A minibinder design review for Poaceae acylphosphatase

The target was acylphosphatase from Poaceae, possibly a single domain of it.

Target sequence: MFPSATAPRHGRLALTPRSVAAARRAMASASPQPPPPPPPPQGQHPSPANSNPKAVRVVVKGRVQGVFFRDWTVETARALGLAGWVRNRRDGTVEALLSGDPARVDEMVSRHLPVGPRAAAVTAVVPSPADPVDPAEGFSRKPTA

Starting binder sequence: SLKEEYRDLKEDKANSRKFFNAFIREAIEKGTLSDKEIAEERALKEEMMRMYNEMIEEYKKLQ

A model of the two together, with the target as the first chain:
Amino acid sequence: MFPSATAPRHGRLALTPRSVAAARRAMASASPQPPPPPPPPQGQHPSPANSNPKAVRVVVKGRVQGVFFRDWTVETARALGLAGWVRNRRDGTVEALLSGDPARVDEMVSRHLPVGPRAAAVTAVVPSPADPVDPAEGFSRKPTA
Amino acid sequence: SLKEEYRDLKEDKANSRKFFNAFIREAIEKGTLSDKEIAEERALKEEMMRMYNEMIEEYKKLQ
Repeated sequence: MFPSATAPRHGRLALTPRSVAAARRAMASASPQPPPPPPPPQGQHPSPANSNPKAVRVVVKGRVQGVFFRDWTVETARALGLAGWVRNRRDGTVEALLSGDPARVDEMVSRHLPVGPRAAAVTAVVPSPADPVDPAEGFSRKPTA
Repeated sequence: SLKEEYRDLKEDKANSRKFFNAFIREAIEKGTLSDKEIAEERALKEEMMRMYNEMIEEYKKLQ
């Protein structure tokens, strides 16, 4: 008999605007399992300061809107130190620009985006090359395109 | 602003409903999911709607 995860009663929010923000963050980080370890070929040194950063533009396909995908992307990209943006597209896909350390960009594209937040059903991640952006711009949501 | 966040939240709920319904309809039409999997998708949709409704109600109570 496997012990099940504690039945969550704490999905309810407090009655403040901050509790709405917290619910969005909770849904964005909704995976109960830790991420897998980084891939070994790039695990030597994520050296942040000295190389040309990598940038990719990705289109994420599937049931990916209305599941807090953008909020999850912002939180995940910021945790990886990436700059760029994420937005919904009118065709139901999610589009992102991911810019920064090449190992972290590759990690985001190959390990995290195919999973997404708990409620997402990702069917494809389609990357293409892009120009890097200034890391000081951070990572944010953009209006729907 | 709180008004912009409230408006965005209602739009996100509407998009969630629209794309869940489209996903489920396509899966039924193409036979790509089992009956059990379709039921699980409907349950997940209702969970998302409940969470959006709770957030919307909190904003309404604050204003």

All structures and outcomes described here were predicted by computation, and none was measured.

1. The first variant changed the binder's asparagine 15 to lysine and phenylalanine 23 to tyrosine, both in helix 1, and came out behind the starting design in the prediction. Phe23 had rested against target Arg63 and Ala121, whereas tyrosine only grazed Arg63. Lys15 lost asparagine's faint contact with target Gln65 and Asn88. The added hydroxyl may have disturbed packing, or the positive charge may have suited an arginine-rich surface poorly.

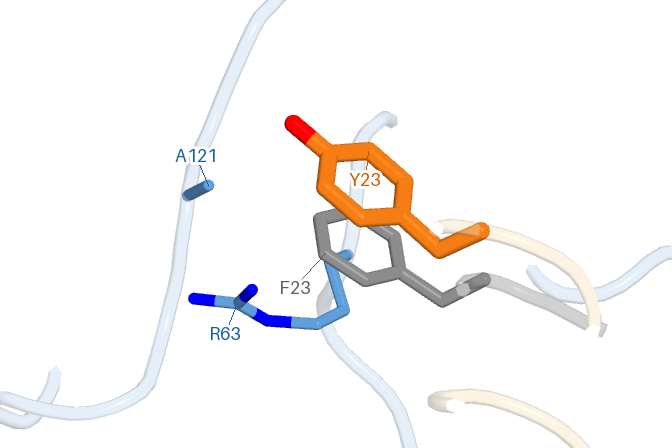
Binder phenylalanine 23 to tyrosine, with the old side chain in gray, the new one in orange, and target Arg63 and Ala121 in blue. Each close-up shows one of several predicted models, with close polar atoms joined by dashes; only those that persist from model to model count as bonds in the text.

2. Changing leucine 2 to methionine in helix 1 and glutamate 58 to aspartate in helix 2 left the design about level by the score, so neither was kept. Methionine met target Pro17 as leucine had. The shorter Asp58 nearly lost hold of target Leu15, while binder Phe19 gained contact with target Asp91.

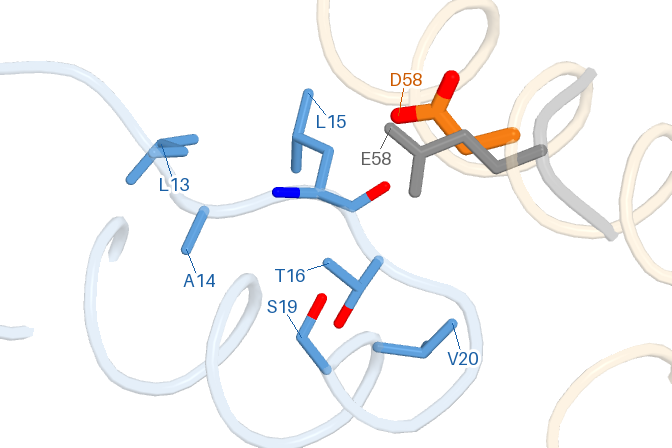
Binder glutamate 58 to aspartate, near target Leu13, Leu15 and Val20.

3. With leucine 44 to valine and tyrosine 52 to leucine, both in helix 2, the variant was expected to be a weaker binder. Valine scarcely reached target Ala119, against which Leu44 had packed, and binder Met48 lost that residue too. Leu52 still met target Phe68, but without an aromatic ring. Poorer packing by these smaller side chains probably outweighed new helix 1 contacts with target Gln65, Arg141 and Thr144.

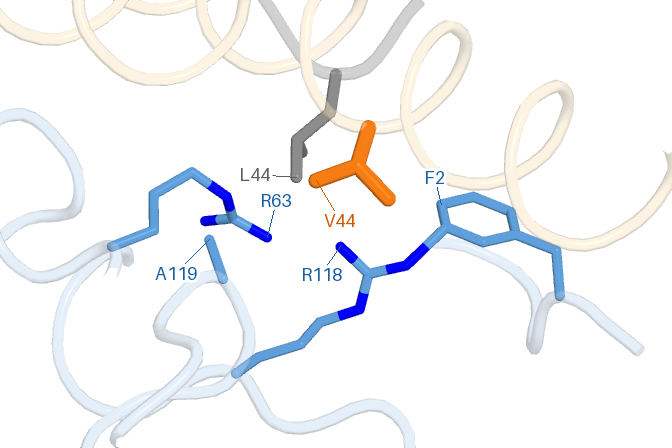
Binder leucine 44 to valine, with target Phe2, Arg63, Arg118 and Ala119.

4. Aspartate 8 to glycine in helix 1, with leucine 62 to proline in the terminal loop, came out ahead in the prediction and became the best design so far. Position 8 only brushed target Arg24 before and after, and proline gave up leucine's contact with target Leu15. The contacts did not explain the gain.

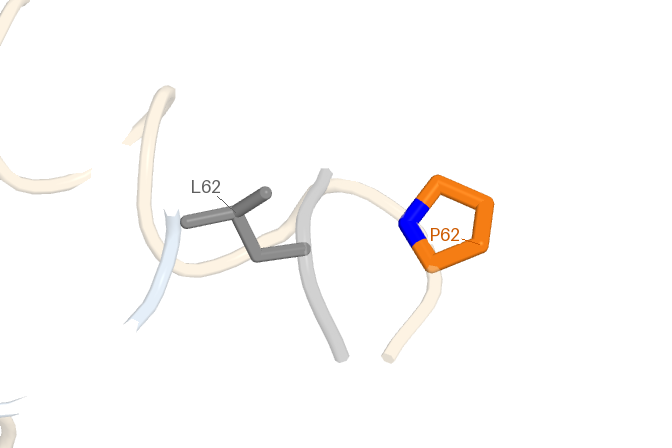
Binder leucine 62 to proline, with the old binder overlaid on the new pose and no target residue close enough to draw.

5. A variant carrying phenylalanine 19 to isoleucine in helix 1 and glutamate 47 to proline in helix 2 was far inferior by the score. It could not be placed reliably on the target. Previously, Phe19 had lain against target Gln65 and Gly92, and Glu47 had formed a salt bridge with target Arg118. Proline disrupts a helix's backbone hydrogen bonding, making it the likelier culprit, although neither substitution was tested alone.

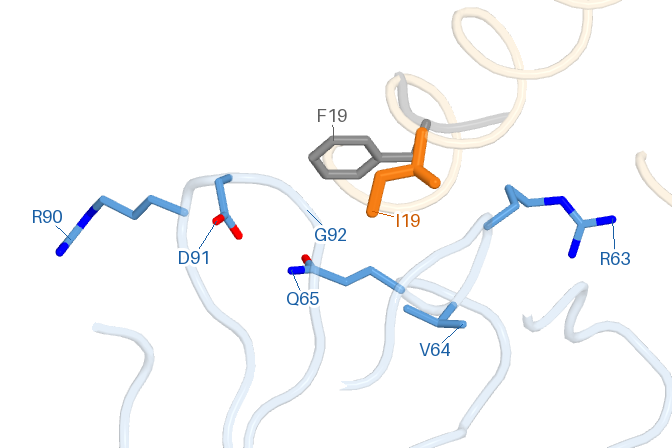
Binder phenylalanine 19 to isoleucine, overlaid on the earlier pose beside target Gln65 and Gly92.

6. Aspartate 12 to glycine in helix 1 and glutamate 58 to lysine came out far behind in the prediction, with no dependable binding position. Asp12 had formed salt bridges with target Arg24 and Arg70, while Glu58 had only skimmed target Leu13 and Leu15. Removing that charge pairing plausibly mattered most, though glycine's flexibility and lysine's positive charge could have contributed.

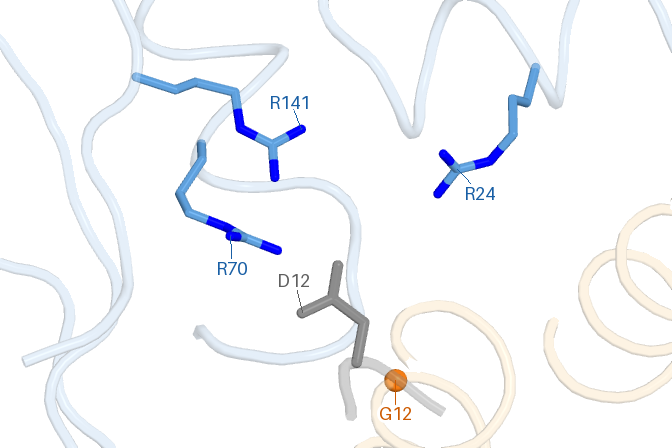
Binder aspartate 12 to glycine, with target Arg24, Arg70 and Arg141.

7. Phenylalanine 19 to methionine with glutamate 47 to leucine was expected to bind about as well as the best design so far, and was not carried forward. Methionine retained target Gln65 and Gly92 and added Arg63, while leucine lost the salt bridge to target Arg118. The binder shifted, trading other contacts: its Tyr52 gained a hydrogen bond to target Gly66, and its Asp12 lost target Arg24. The Arg118 bridge thus looked dispensable, supporting helix disruption as an explanation for variant 5.

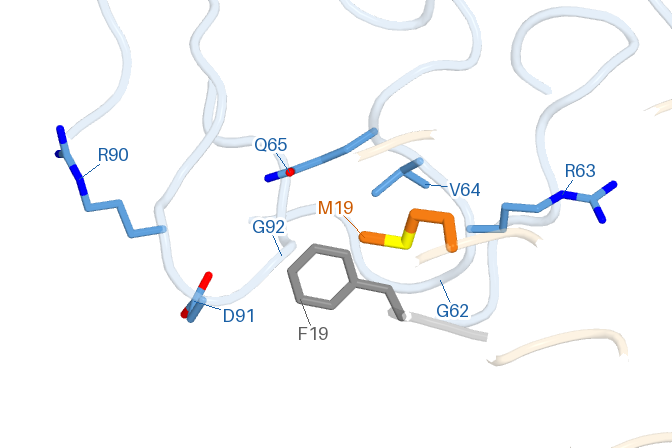
Binder phenylalanine 19 to methionine, near target Arg63, Gln65 and Gly92.

8. Changing serine 16 to glutamine in helix 1 and tyrosine 52 to phenylalanine was expected to give a much weaker binder. Its placement became uncertain. Ser16 had nestled against target Gly66 and hydrogen-bonded to its backbone, and Tyr52 had contacted target Gly66 and Phe68. Since phenylalanine preserved the ring, suspicion fell on glutamine, which may have been too long for such a close approach.

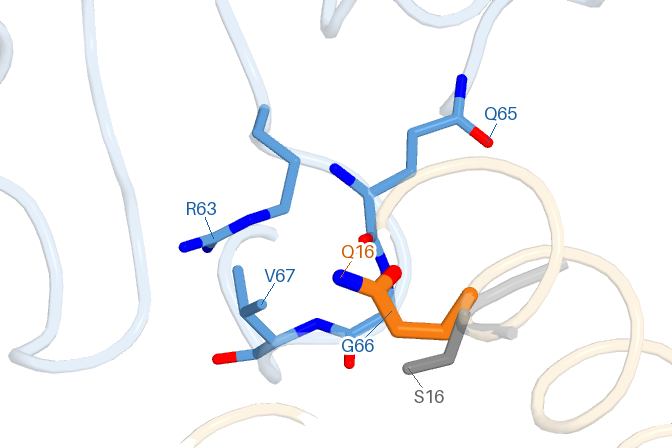
Binder serine 16 to glutamine, overlaid on the earlier pose beside target Gln65, Gly66 and Val67.

9. Leucine 9 to glutamate and phenylalanine 20 to glutamine, both in helix 1, put the variant far behind in the prediction. No trustworthy arrangement of the complex emerged. Leu9 had only grazed target Arg24, but Phe20 had packed against target Arg63 and Val67. Polar glutamine probably replaced that hydrophobic surface poorly, and losing leucine might also have unsettled the binder's fold.

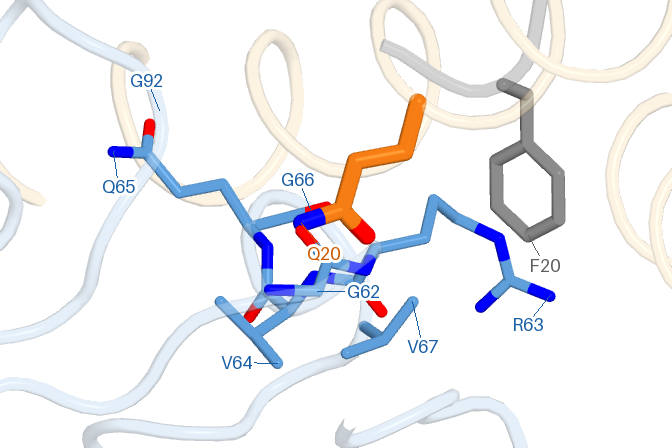
Binder phenylalanine 20 to glutamine, overlaid on the earlier pose near target Arg63 and Val67.

10. Leucine 2 to valine, paired with methionine 48 to leucine in helix 2, made little difference by the score and was not kept. In a shifted pose, valine lost target Thr16 and Pro17, while Leu48 retained target Phe68 but not Ala119. Those lost contacts appeared to be expendable here.

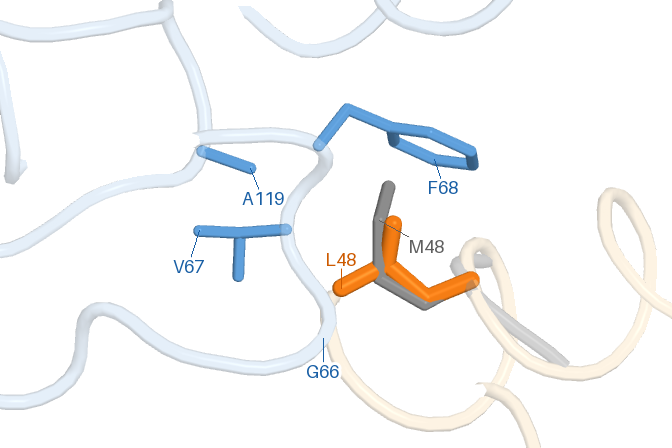
Binder methionine 48 to leucine, with the old binder overlaid on the new pose near target Phe68 and Ala119.

11. Combining leucine 2 to valine with glutamate 5 to proline in helix 1 was inferior by the score. Position 2 again lost target Thr16 and Pro17, and proline lost glutamate's contact with target Val20. The binder moved, separating its Asp12 from target Arg24 and its Met51 and Met55 from target Met27. Because valine had been tolerated in variant 10, distortion of the helix by proline seemed the likelier cause.

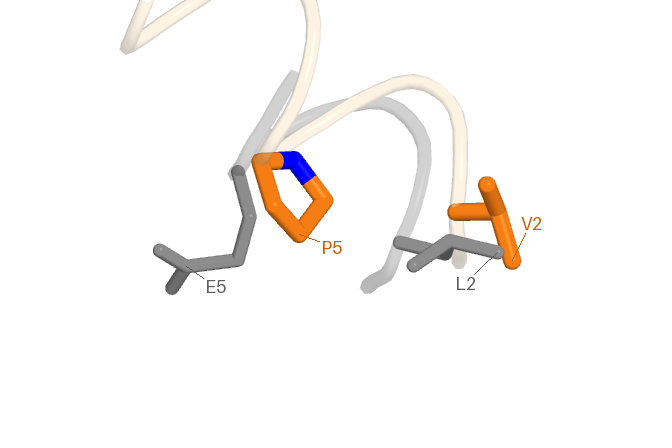
Binder leucine 2 to valine and glutamate 5 to proline, with the old binder overlaid on the new pose and no target residue close enough to draw.

12. With arginine 7 to glutamate in helix 1 and methionine 48 to tyrosine, the variant was expected to be a stronger binder and became the best design so far. Tyrosine kept methionine's contacts with target Phe68 and Ala119 and also reached Met27 and Val67. Binder Met55 exchanged target Met27 for Val20, and binder Tyr52 lost target Gly66. The broad ring plausibly filled this hydrophobic patch better. Position 7 made no lasting contact in either form, but its charge reversal could have helped at a distance.

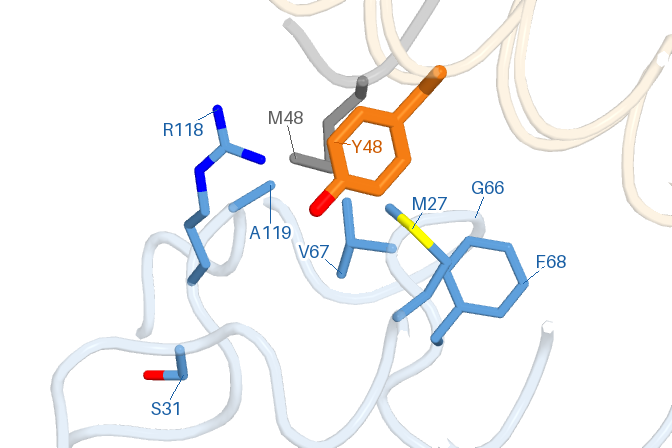
Binder methionine 48 to tyrosine, with target Met27, Val67, Phe68 and Ala119.

13. Glycine 8 to aspartate and serine 16 to asparagine were together superior by the score, and both were carried forward. The restored Asp8 formed salt bridges with target Arg24, Arg70 and Arg141, where glycine had made no stable contact. Asn16 preserved serine's packing and backbone hydrogen bond at target Gly66. Binder Glu5 also paired with target Arg141, and binder Glu11 and Asp12 gained hydrogen bonds to target Thr144 and Asn88 respectively, though Asp12 lost target Arg24. This polar network probably helped, but it seemed to depend on context, since Asp8 had made little contact in the starting design.

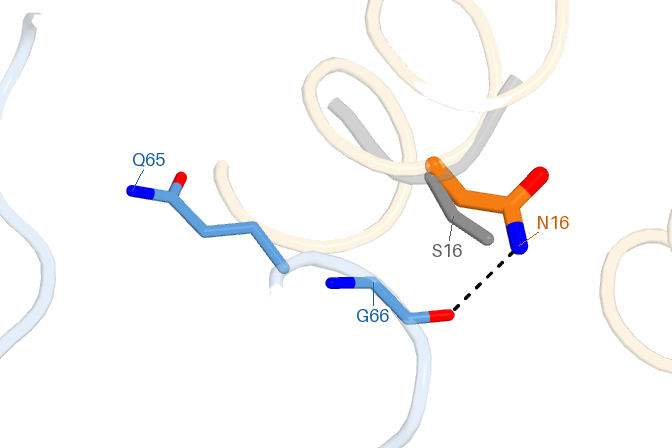
Binder serine 16 to asparagine, beside target Gln65 and Gly66.

14. Methionine 51 to glutamate in helix 2 and lysine 61 to glutamate in the terminal loop came out far behind in the prediction. Met51 had rested on target Met27, whereas Glu51 lay against target Pro17 and Arg18 in an altered pose. Binder Phe19, Phe20 and Phe23 lost target Gly92, Val67 and Arg63 respectively. Position 61 had no steady partner either way, so the likely problem was a charge placed at a hydrophobic contact.

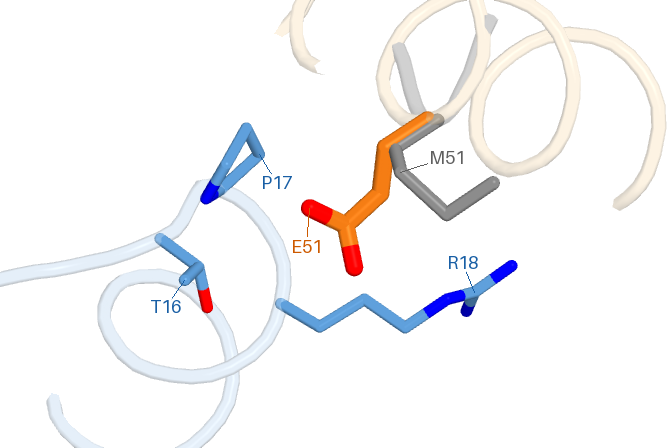
Binder methionine 51 to glutamate, with the old binder overlaid on the new pose near target Thr16, Pro17 and Arg18.

15. Glutamate 11 to tyrosine in helix 1, with tyrosine 52 to phenylalanine, finished roughly even in the prediction and was not retained. Tyr11 lost the hydrogen bond to target Thr144, and binder Phe20 lost target Val67. Phe52 still packed against target Gly66 and Phe68, without the hydrogen bond to the Gly66 backbone. The hydroxyl therefore seemed optional, pointing further toward glutamine as the trouble in variant 8.

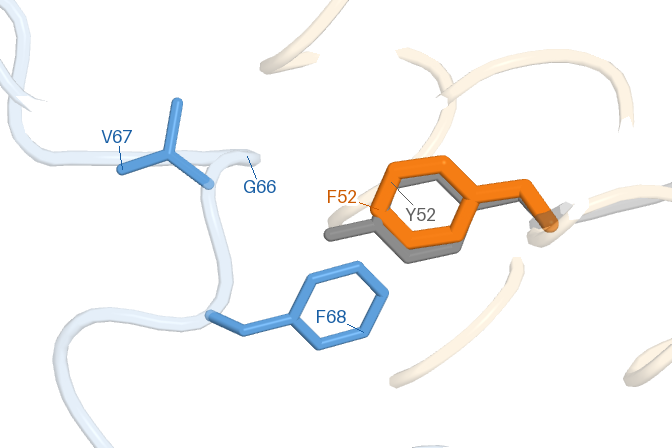
Binder tyrosine 52 to phenylalanine, with target Gly66, Val67 and Phe68.

16. Changing phenylalanine 19 to alanine and proline 62 to leucine left predicted binding about the same, and the best design so far stood. Alanine gave up the ring's packing on target Gln65 and Gly92, making only slight contact with Arg63 and Gln65. Leu62 brushed target Thr16 and Pro17, where proline had had no regular partner. Despite its place in the interface, Phe19 apparently contributed little.

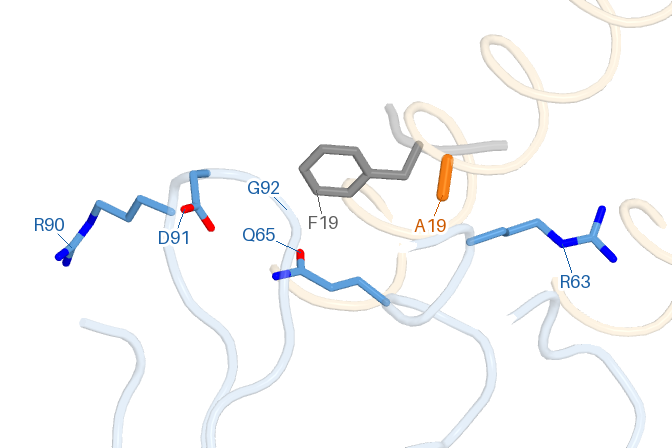
Binder phenylalanine 19 to alanine, near target Arg63, Gln65 and Gly92.

17. The variant with glutamate 11 to lysine and glutamate 47 to threonine was expected to be a far weaker binder. Its position on the target was unresolved. The glutamates had engaged target Thr144 and Arg118 respectively, yet each contact had been lost without evident cost in variants 15 and 7. The incoming residues may have mattered more: lysine could repel the target's arginines, and branched threonine tends to destabilize helices.

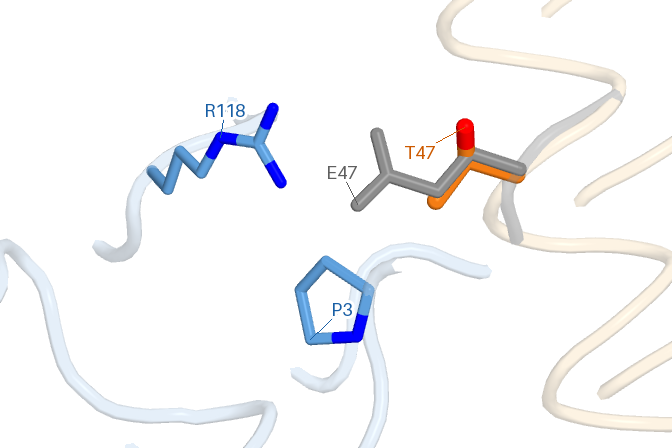
Binder glutamate 47 to threonine, overlaid on the earlier pose beside target Pro3 and Arg118.

18. Phenylalanine 19 to tyrosine with methionine 51 to phenylalanine was about equal by the score and was not adopted. Tyr19 kept target Gln65 and Gly92, and Phe51 kept target Met27. Alongside variant 14, this suggested that hydrophobic character mattered more than exact shape at position 51.

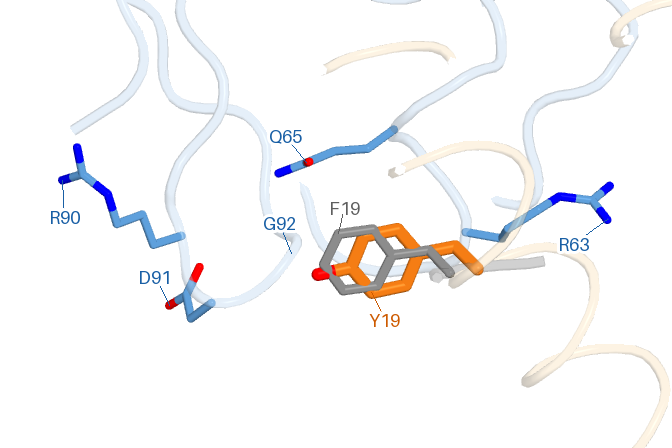
Binder phenylalanine 19 to tyrosine, with target Gln65, Arg90 and Gly92.

The best design overall was variant 13, which came out far ahead of the start and had a confidently predicted interface. It carried arginine 7 to glutamate, serine 16 to asparagine, methionine 48 to tyrosine and leucine 62 to proline, with position 8 back at aspartate.

Final binder sequence: SLKEEYEDLKEDKANNRKFFNAFIREAIEKGTLSDKEIAEERALKEEYMRMYNEMIEEYKKPQ

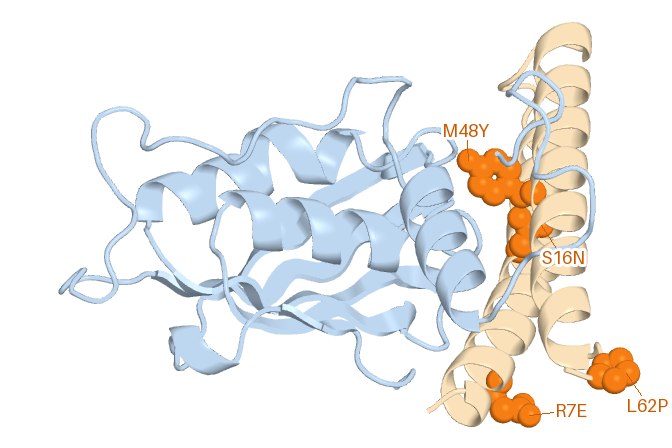
The final complex, with the target in pale blue, the binder in pale orange and side chains that differ from the start as orange spheres.

The predictions favored an acidic stretch on helix 1, with binder Glu5, Asp8 and Asp12 facing the cluster of target Arg24, Arg70 and Arg141. They also favored a compact hydrogen-bonding residue, serine or asparagine, at binder position 16 against the backbone of target Gly66, and phenylalanines at 20 and 23 around target Arg63, Val67 and Ala121. On helix 2, the preferred surface was hydrophobic: leucine at 44, tyrosine at 48, methionine or phenylalanine at 51 and an aromatic ring at 52, together covering target Met27, Val67, Phe68 and Ala119. Binder positions 2, 19 and 62 appeared more permissive.

Because substitutions came in pairs, these individual preferences remained inferences. With that caution, the predictions favored avoiding proline within either helix, glycine at binder position 12, glutamine at 16 or 20, glutamate at 51, and the combination of lysine at 11 with threonine at 47.